Q: The target is an acetyltransferase from Candidatus Venteria ishoeyi, with this sequence: MLAVWKYLKKSLGSKQYEQELILRNKSLREPLGLSLSEVDLNGEEQQYHFGLFADNKILGCVVFKIINNSTVKLRQMAIQTTLQGKGFGSKLINKAEQQIYKLGYKNIEMSARFTAIKFYQKLSYSTLGKPFVEQGIQHIKMYKNTANKSL

The starting minibinder is: MTTRERVEDLAARLERLIRFKAVMDRNPGAYSDDPEENQEKYAIAITRIREVAAELRAAERELAEEEQ

The two are predicted to dock like this:
């Protein structure tokens, strides 16, 4: 049975956060020859962390950093490699957005790789501004008002 | 934690921070898809390198005094 579990800020040190860090390290840092460090952890106790779990094992995560009273920035999105492309990312983002809206944040922003634009557009995110190159890959800023529904 | 263990911990942390900075020096966009985040994390790394290096030097002096 697939379950969605979320945790909010101040969960640092939890077993769920430990699993989140392992997933982020494998997906986002090891390909660069790095491991997670105190730089990655800096300020995360002030952010909103969401995880998708099945049988108490993490399948994916996403983090929202507070920008101001109305806006959060989506960061550190990761889905286990063997589960990518199967709708788990959409489920996680949909659930996280509902909680972000409930918390009073009206706007979500992010920077997205060109290959991810379609995924976020299906979730009703819009592009903002012009493409730019980061890590040798085209990116664009994207934005969504949290009152908008995905599909 | 003994003084020696603290020295070893600080040294390992400093090594990881310097490696992170070196990766970012070669590719400022390496950390994430967000340029603002990359700049922020780079600045944090510089600050932490300075702080951890100072802590390490102090711990090394303490260890040397304990071994006299």

A: Every structure and outcome here is a computed prediction, not a laboratory measurement.

Q: What does R16T+N38L do to the starting binder?

A: Binder Arg16, in the first helix, grazes target Ser35, and Asn38, in the second, hydrogen-bonds to target Glu134. The design comes out far behind in the prediction, with no reliable placement on the target. Leucine's side chain cannot make that hydrogen bond, which may contribute. The starting binder remains the template, the best design so far.

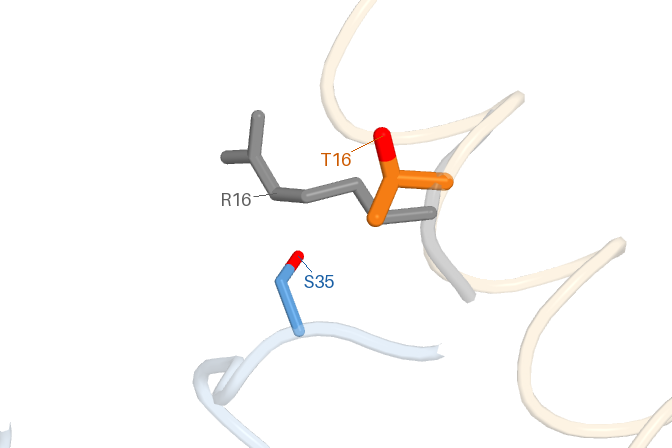
R16T is overlaid on the template's pose near target Ser35, with the old side chain gray, the new one orange and the target blue. Each close-up shows one of several predicted models, with close polar atoms joined by dashes; the discussion ignores those that don't recur across predictions.

Q: What about P35H+E37T?

A: Early in the binder's second helix, Pro35 rests against target Phe132 and Glu37 forms a salt bridge with target Arg75. This design underperforms in silico, and its position is uncertain. Losing either the proline's compact fit or the charge pair could be responsible.

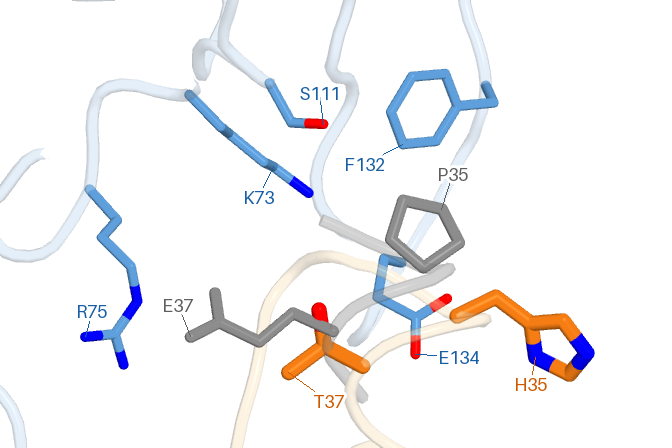
P35H+E37T is shown with target Arg75, Phe132 and Glu134.

Q: How does A11R+Y31M fare?

A: Binder Ala11 has no stable target contact. Tyr31, in the loop between the binder's helices, hydrogen-bonds to target Arg29, Asp40 and Arg75 and lies against the first two. Predicted affinity is higher, and this becomes the template.

Met31 keeps the packing and backbone hydrogen bond with target Arg29 and also meets target Leu34, while Arg11 finds no partner. Binder Phe20 now touches target Asp40. Binder Lys41 forms a salt bridge to that aspartate, though it loses a hydrogen bond to target Val39's backbone and approaches the like charge of Arg29. Flexible methionine may free Asp40 for these partners, but neither mutation is tested alone.

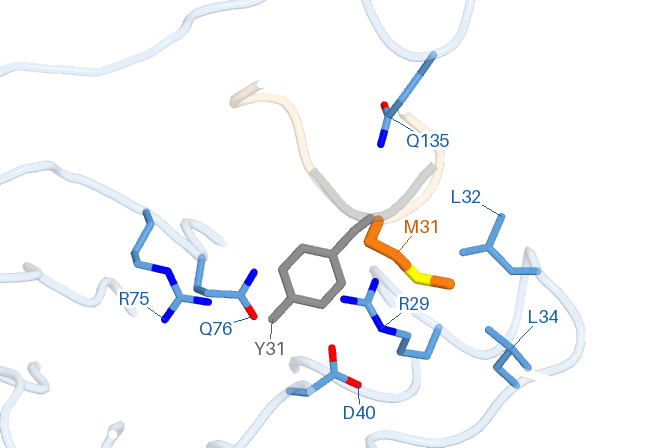
Y31M is shown among target Arg29, Leu34, Asp40 and Arg75.

Q: And D33L+D34L, in the same loop?

A: Binder Asp33 pairs with target Arg113 and hydrogen-bonds to target His139, while Asp34 does likewise with target Lys73 and Ser111. Predicted affinity is much lower, and no dependable pose emerges. Leucine resembles aspartate in shape but lacks its charge, which probably suits this basic patch poorly.

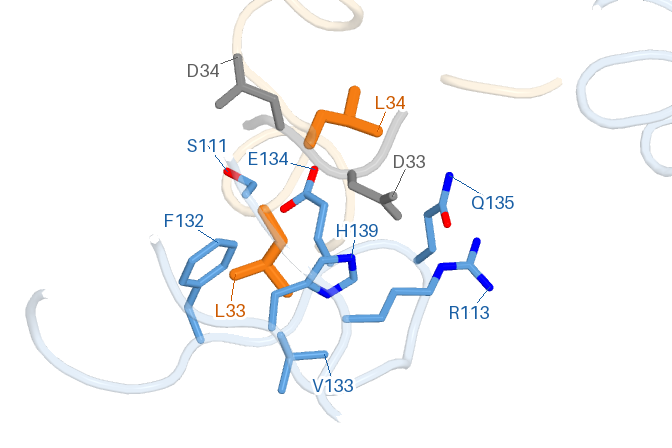
D33L+D34L is overlaid on the template's pose near target Ser111, Arg113 and His139.

Q: What happens with G29N+S32L?

A: Binder loop residues Gly29 and Ser32 both make backbone hydrogen bonds to target Gln135. The design comes out behind in the prediction. Asn29 only skims target Glu134 and Gln135, and the new leucine hardly reaches target Leu28 and Leu32. Binder Met31 loses its backbone bond, and binder Asp33 trades target Arg113 for Arg29, close to the like-charged target Asp40. This suggests that the loop rearranges.

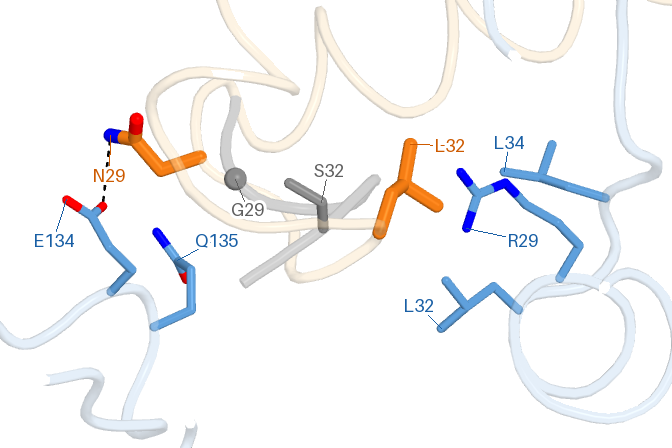
G29N+S32L is shown with target Arg29, Leu32, Glu134 and Gln135.

Q: What follows from R13T+A30D?

A: Arg13, in the binder's first helix, forms a salt bridge with target Glu38, and the backbone of loop residue Ala30 bonds to target Gln135. The pair underperforms badly in silico, leaving the binding arrangement unresolved. Threonine gives up the charge pair, and the new aspartate may be repelled by target Glu134.

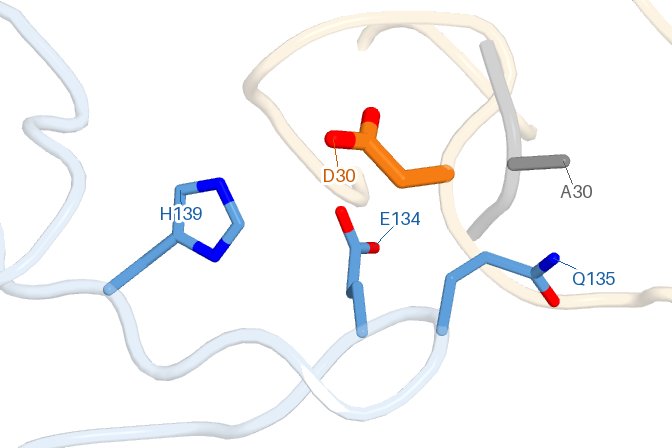
A30D is shown beside target Glu134, Gln135 and His139.

Q: How about R19F+A45F, one in each helix?

A: Binder Arg19 hydrogen-bonds to the backbone of target Gly33, and Ala45 lightly touches target Val39. The prediction puts this design far behind, without a trustworthy pose. Phenylalanine cannot replace the arginine's bond, and a ring at position 45 may crowd the interface.

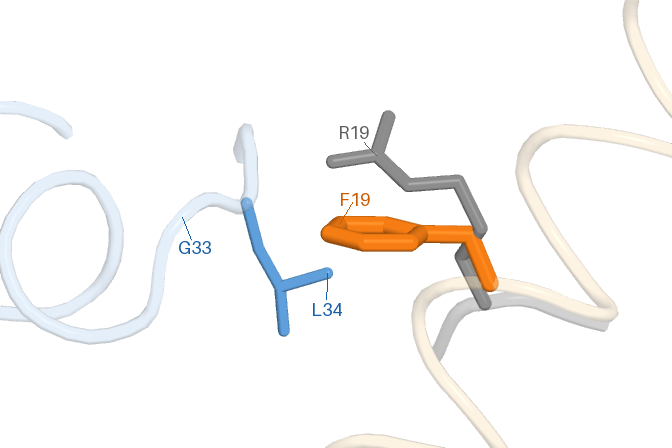
R19F is overlaid on the template's pose beside target Gly33 and Leu34.

Q: What does R13N+F20W give?

A: Binder Arg13 pairs with target Glu38, while Phe20, further along the first helix, sits against target Val39 and Asp40. Predicted affinity is far lower, and the binder has no clear placement. Tryptophan may be too bulky here, though the missing positive charge could matter as much.

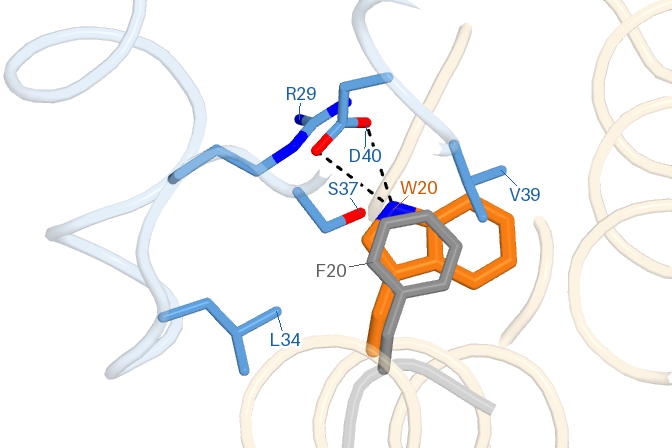
F20W is shown with target Leu34, Ser37, Val39 and Asp40.

Q: And L17R+S32A?

A: Binder Leu17 leans on target Glu38, and Ser32 bonds through its backbone to target Gln135. This design underperforms by a wide margin in silico. With no reliable pose, the contacts offer no explanation: in principle, arginine could pair with the glutamate and alanine could keep a backbone bond.

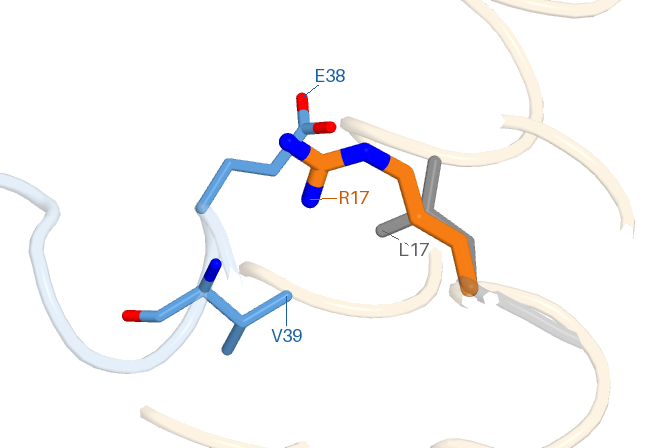
L17R is overlaid on the template's pose near target Glu38 and Val39.

Q: What is the effect of D34A+V52I?

A: Binder Asp34 engages target Lys73 and Ser111, whereas Val52, in the second helix, just reaches target Glu38. The design comes out far behind in the prediction and cannot be placed with confidence. Removing the aspartate's salt bridge and hydrogen bond seems the likelier cause, although V52I may contribute.

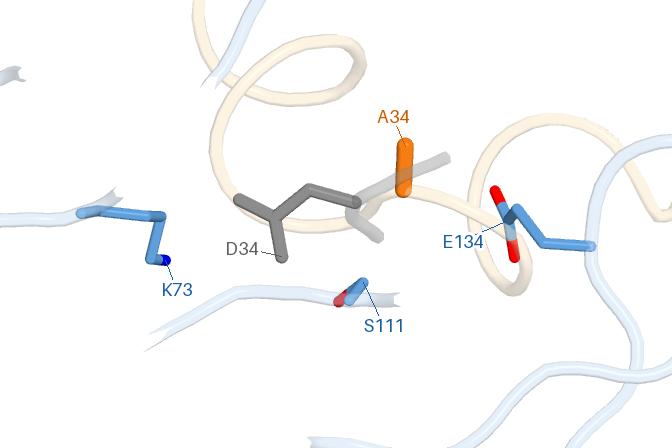
D34A is overlaid on the template's pose near target Lys73, Ser111 and Glu134.

Q: How does D33T+R48K compare?

A: Binder Asp33 contacts target Ser111, Arg113 and His139, and Arg48, in the second helix, forms a salt bridge with target Glu38. Predicted affinity is lower. Lys48 preserves that bridge and touches target Asn42, but Thr33 retains only packing against His139, and binder Phe20 loses contact with target Asp40. A neutral polar group probably cannot stand in for the aspartate's charge.

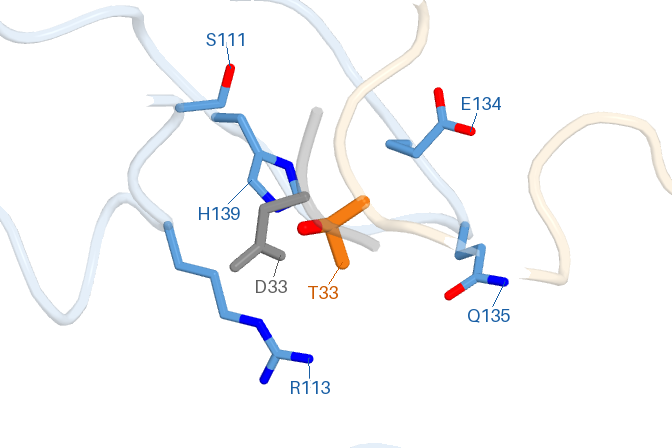
D33T is shown with target Ser111, Arg113 and His139.

Q: What about E37K+V52Y?

A: Binder Glu37 pairs with target Arg75, and Val52 brushes target Glu38. In silico, the design underperforms heavily and has no settled pose. Lysine would put a positive charge near target Arg75 and Lys73, so repulsion is plausible, while the tyrosine's part is unclear.

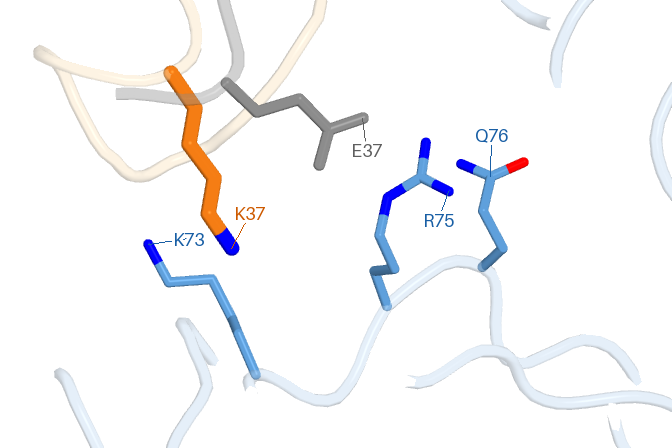
E37K is overlaid on the template's pose near target Lys73, Arg75 and Gln76.

Q: And E37R+E40L?

A: Binder Glu37 and Glu40, a helical turn apart, form salt bridges with target Arg75 and Lys65 respectively. Predicted affinity is much lower, with no convincing placement. Reversing one charge and removing the other probably spoils the match to this positive surface.

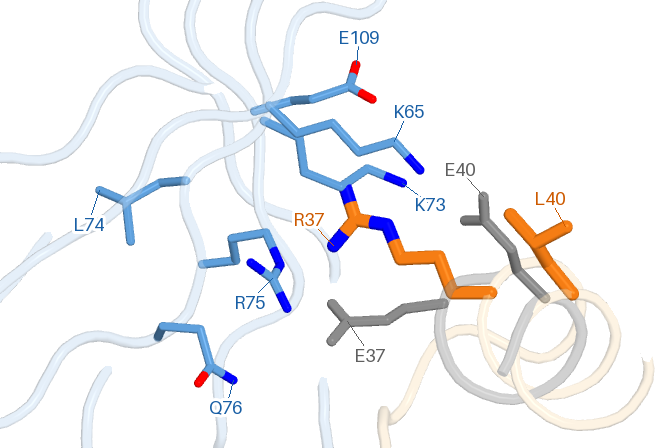
E37R+E40L is overlaid on the template's pose near target Lys65, Lys73 and Arg75.

Q: What happens with F20Y+Q39R?

A: Binder Phe20 lies against target Val39 and Asp40, while Gln39, in the second helix, has no lasting target contact. This design outperforms the template in silico and replaces it. Tyr20 keeps the ring's packing, extends it to target Ser37 and hydrogen-bonds to Asp40. The hydroxyl is a plausible source of the gain, since binder Arg39 makes no persistent contact, but the two mutations are not separated.

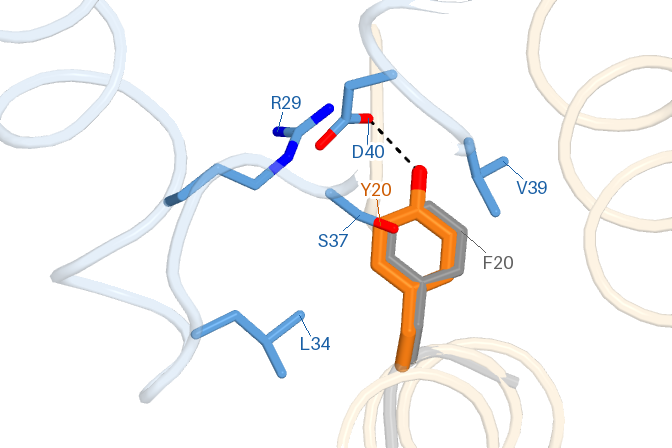
F20Y is shown with target Ser37, Val39 and Asp40.

Q: How does D9L+R48L do?

A: Binder Asp9, in the first helix, has no regular partner on the target, and Arg48 pairs with target Glu38. The design comes out ahead in the prediction and becomes the template. Leu48 rests against Glu38, and Leu9 stays out of the interface. Binder Ala45 now packs against target Val39 as binder Lys41 leaves it, and binder Asp33 loses its packing with target Ser111. The helix may settle more favorably with leucine, while binder Arg13 still balances the glutamate's charge. An indirect effect of D9L is also possible.

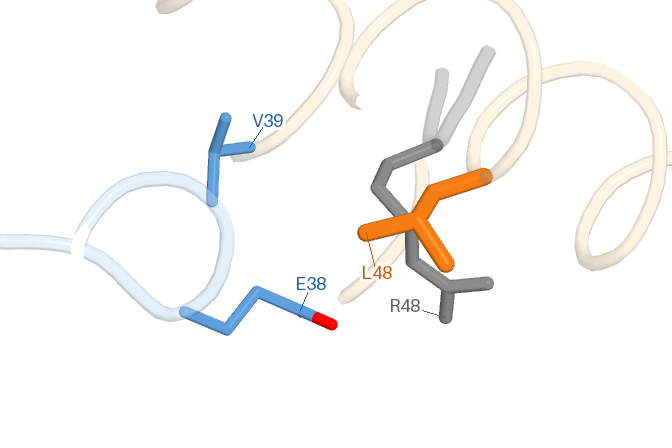
R48L is shown beside target Glu38 and Val39.

Q: What does P28Y+E40D do?

A: Binder loop residue Pro28 grazes target Glu134, and Glu40 pairs with target Lys65. Predicted affinity is far lower. Yet Tyr28 packs against Glu134, and the binder's shorter Asp40 keeps the salt bridge. Binder Glu36 and Lys41 gain contacts with target Lys141 and Val39 respectively, while binder Asp34 loses its packing with target Lys73. These contacts do not explain so large a drop, though losing proline's rigidity might loosen the loop.

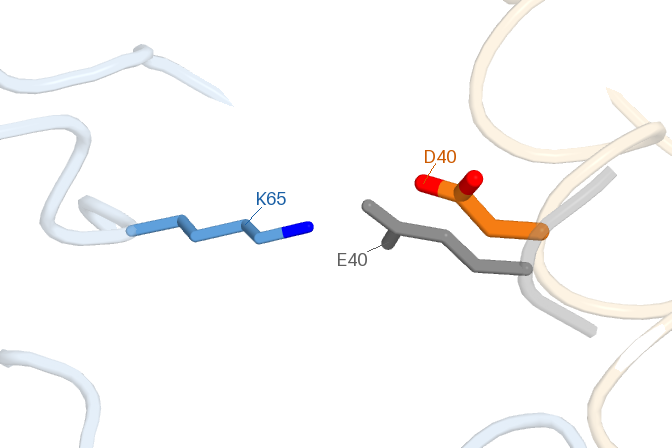
E40D is shown with target Lys65.

Q: And G29Q+D33Y?

A: Binder Gly29 now only skims target Glu134 and Gln135, while Asp33 bonds to target Arg113 and His139. This design comes out behind in the prediction. Gln29 packs against Glu134 and makes a backbone bond to Gln135. Tyr33 lies against target Ser111, Arg113 and His139 and hydrogen-bonds to the serine's backbone. However, the Arg113 salt bridge is gone, as is binder Asn38's bond to Glu134, and the added packing apparently does not compensate.

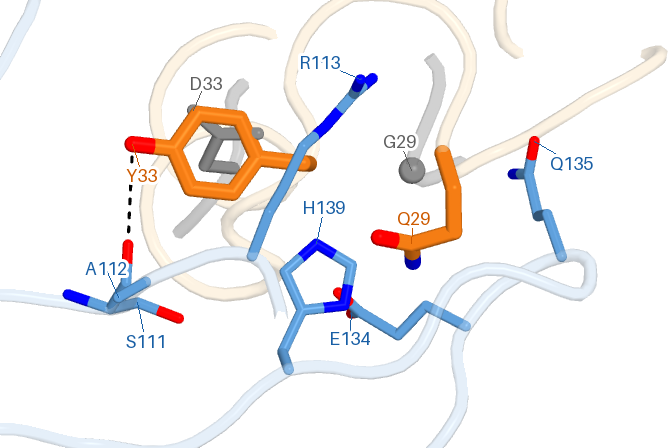
G29Q+D33Y is shown with target Ser111, Arg113, Glu134, Gln135 and His139.

Q: Which design is best overall?

A: The template carrying D9L+A11R+F20Y+Y31M+Q39R+R48L comes out far ahead of the starting binder in the prediction, with a confidently modelled interface. Its sequence is: MTTRERVELLRARLERLIRYKAVMDRNPGAMSDDPEENREKYAIAITLIREVAAELRAAERELAEEEQ

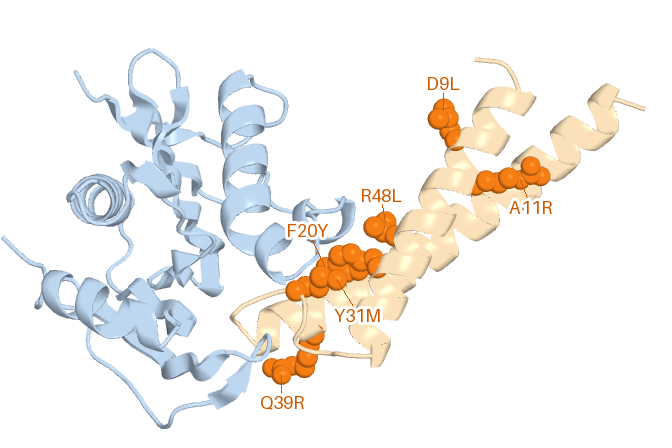
The whole complex is shown with the target pale blue, the binder pale orange and the side chains that differ from the start as orange spheres.

Q: What does this target want from a binder?

A: The predictions favor acidic side chains across the binder's loop and early second helix: Asp33 for target Arg113 and His139, Asp34 and Glu36 for target Lys73, Glu37 for target Arg75, and Glu40 for target Lys65. Around them, the best design keeps Pro35 against target Phe132, Asn38 bonded to target Glu134, and a loop backbone that reaches target Gln135.

Along the target's stretch from Arg29 to Asn42, they favor packing supported by polar bonds. Binder position 31 suits a flexible methionine, position 20 a tyrosine that bonds to target Asp40, and position 48 a leucine. Binder Leu17, Val23, Ile44 and Ala45 supply further nonpolar contact, while Arg13 and Lys41 pair with target Glu38 and Asp40.

The predictions disfavor designs that neutralize or reverse the binder's acids at 33, 34 and 37, shorten or neutralize Glu40, remove Arg13, Leu17 or Arg19, enlarge loop residues 28 to 30, or put tryptophan at 20 or phenylalanine at 45. Because every mutation comes with a partner, each single-position preference remains an inference.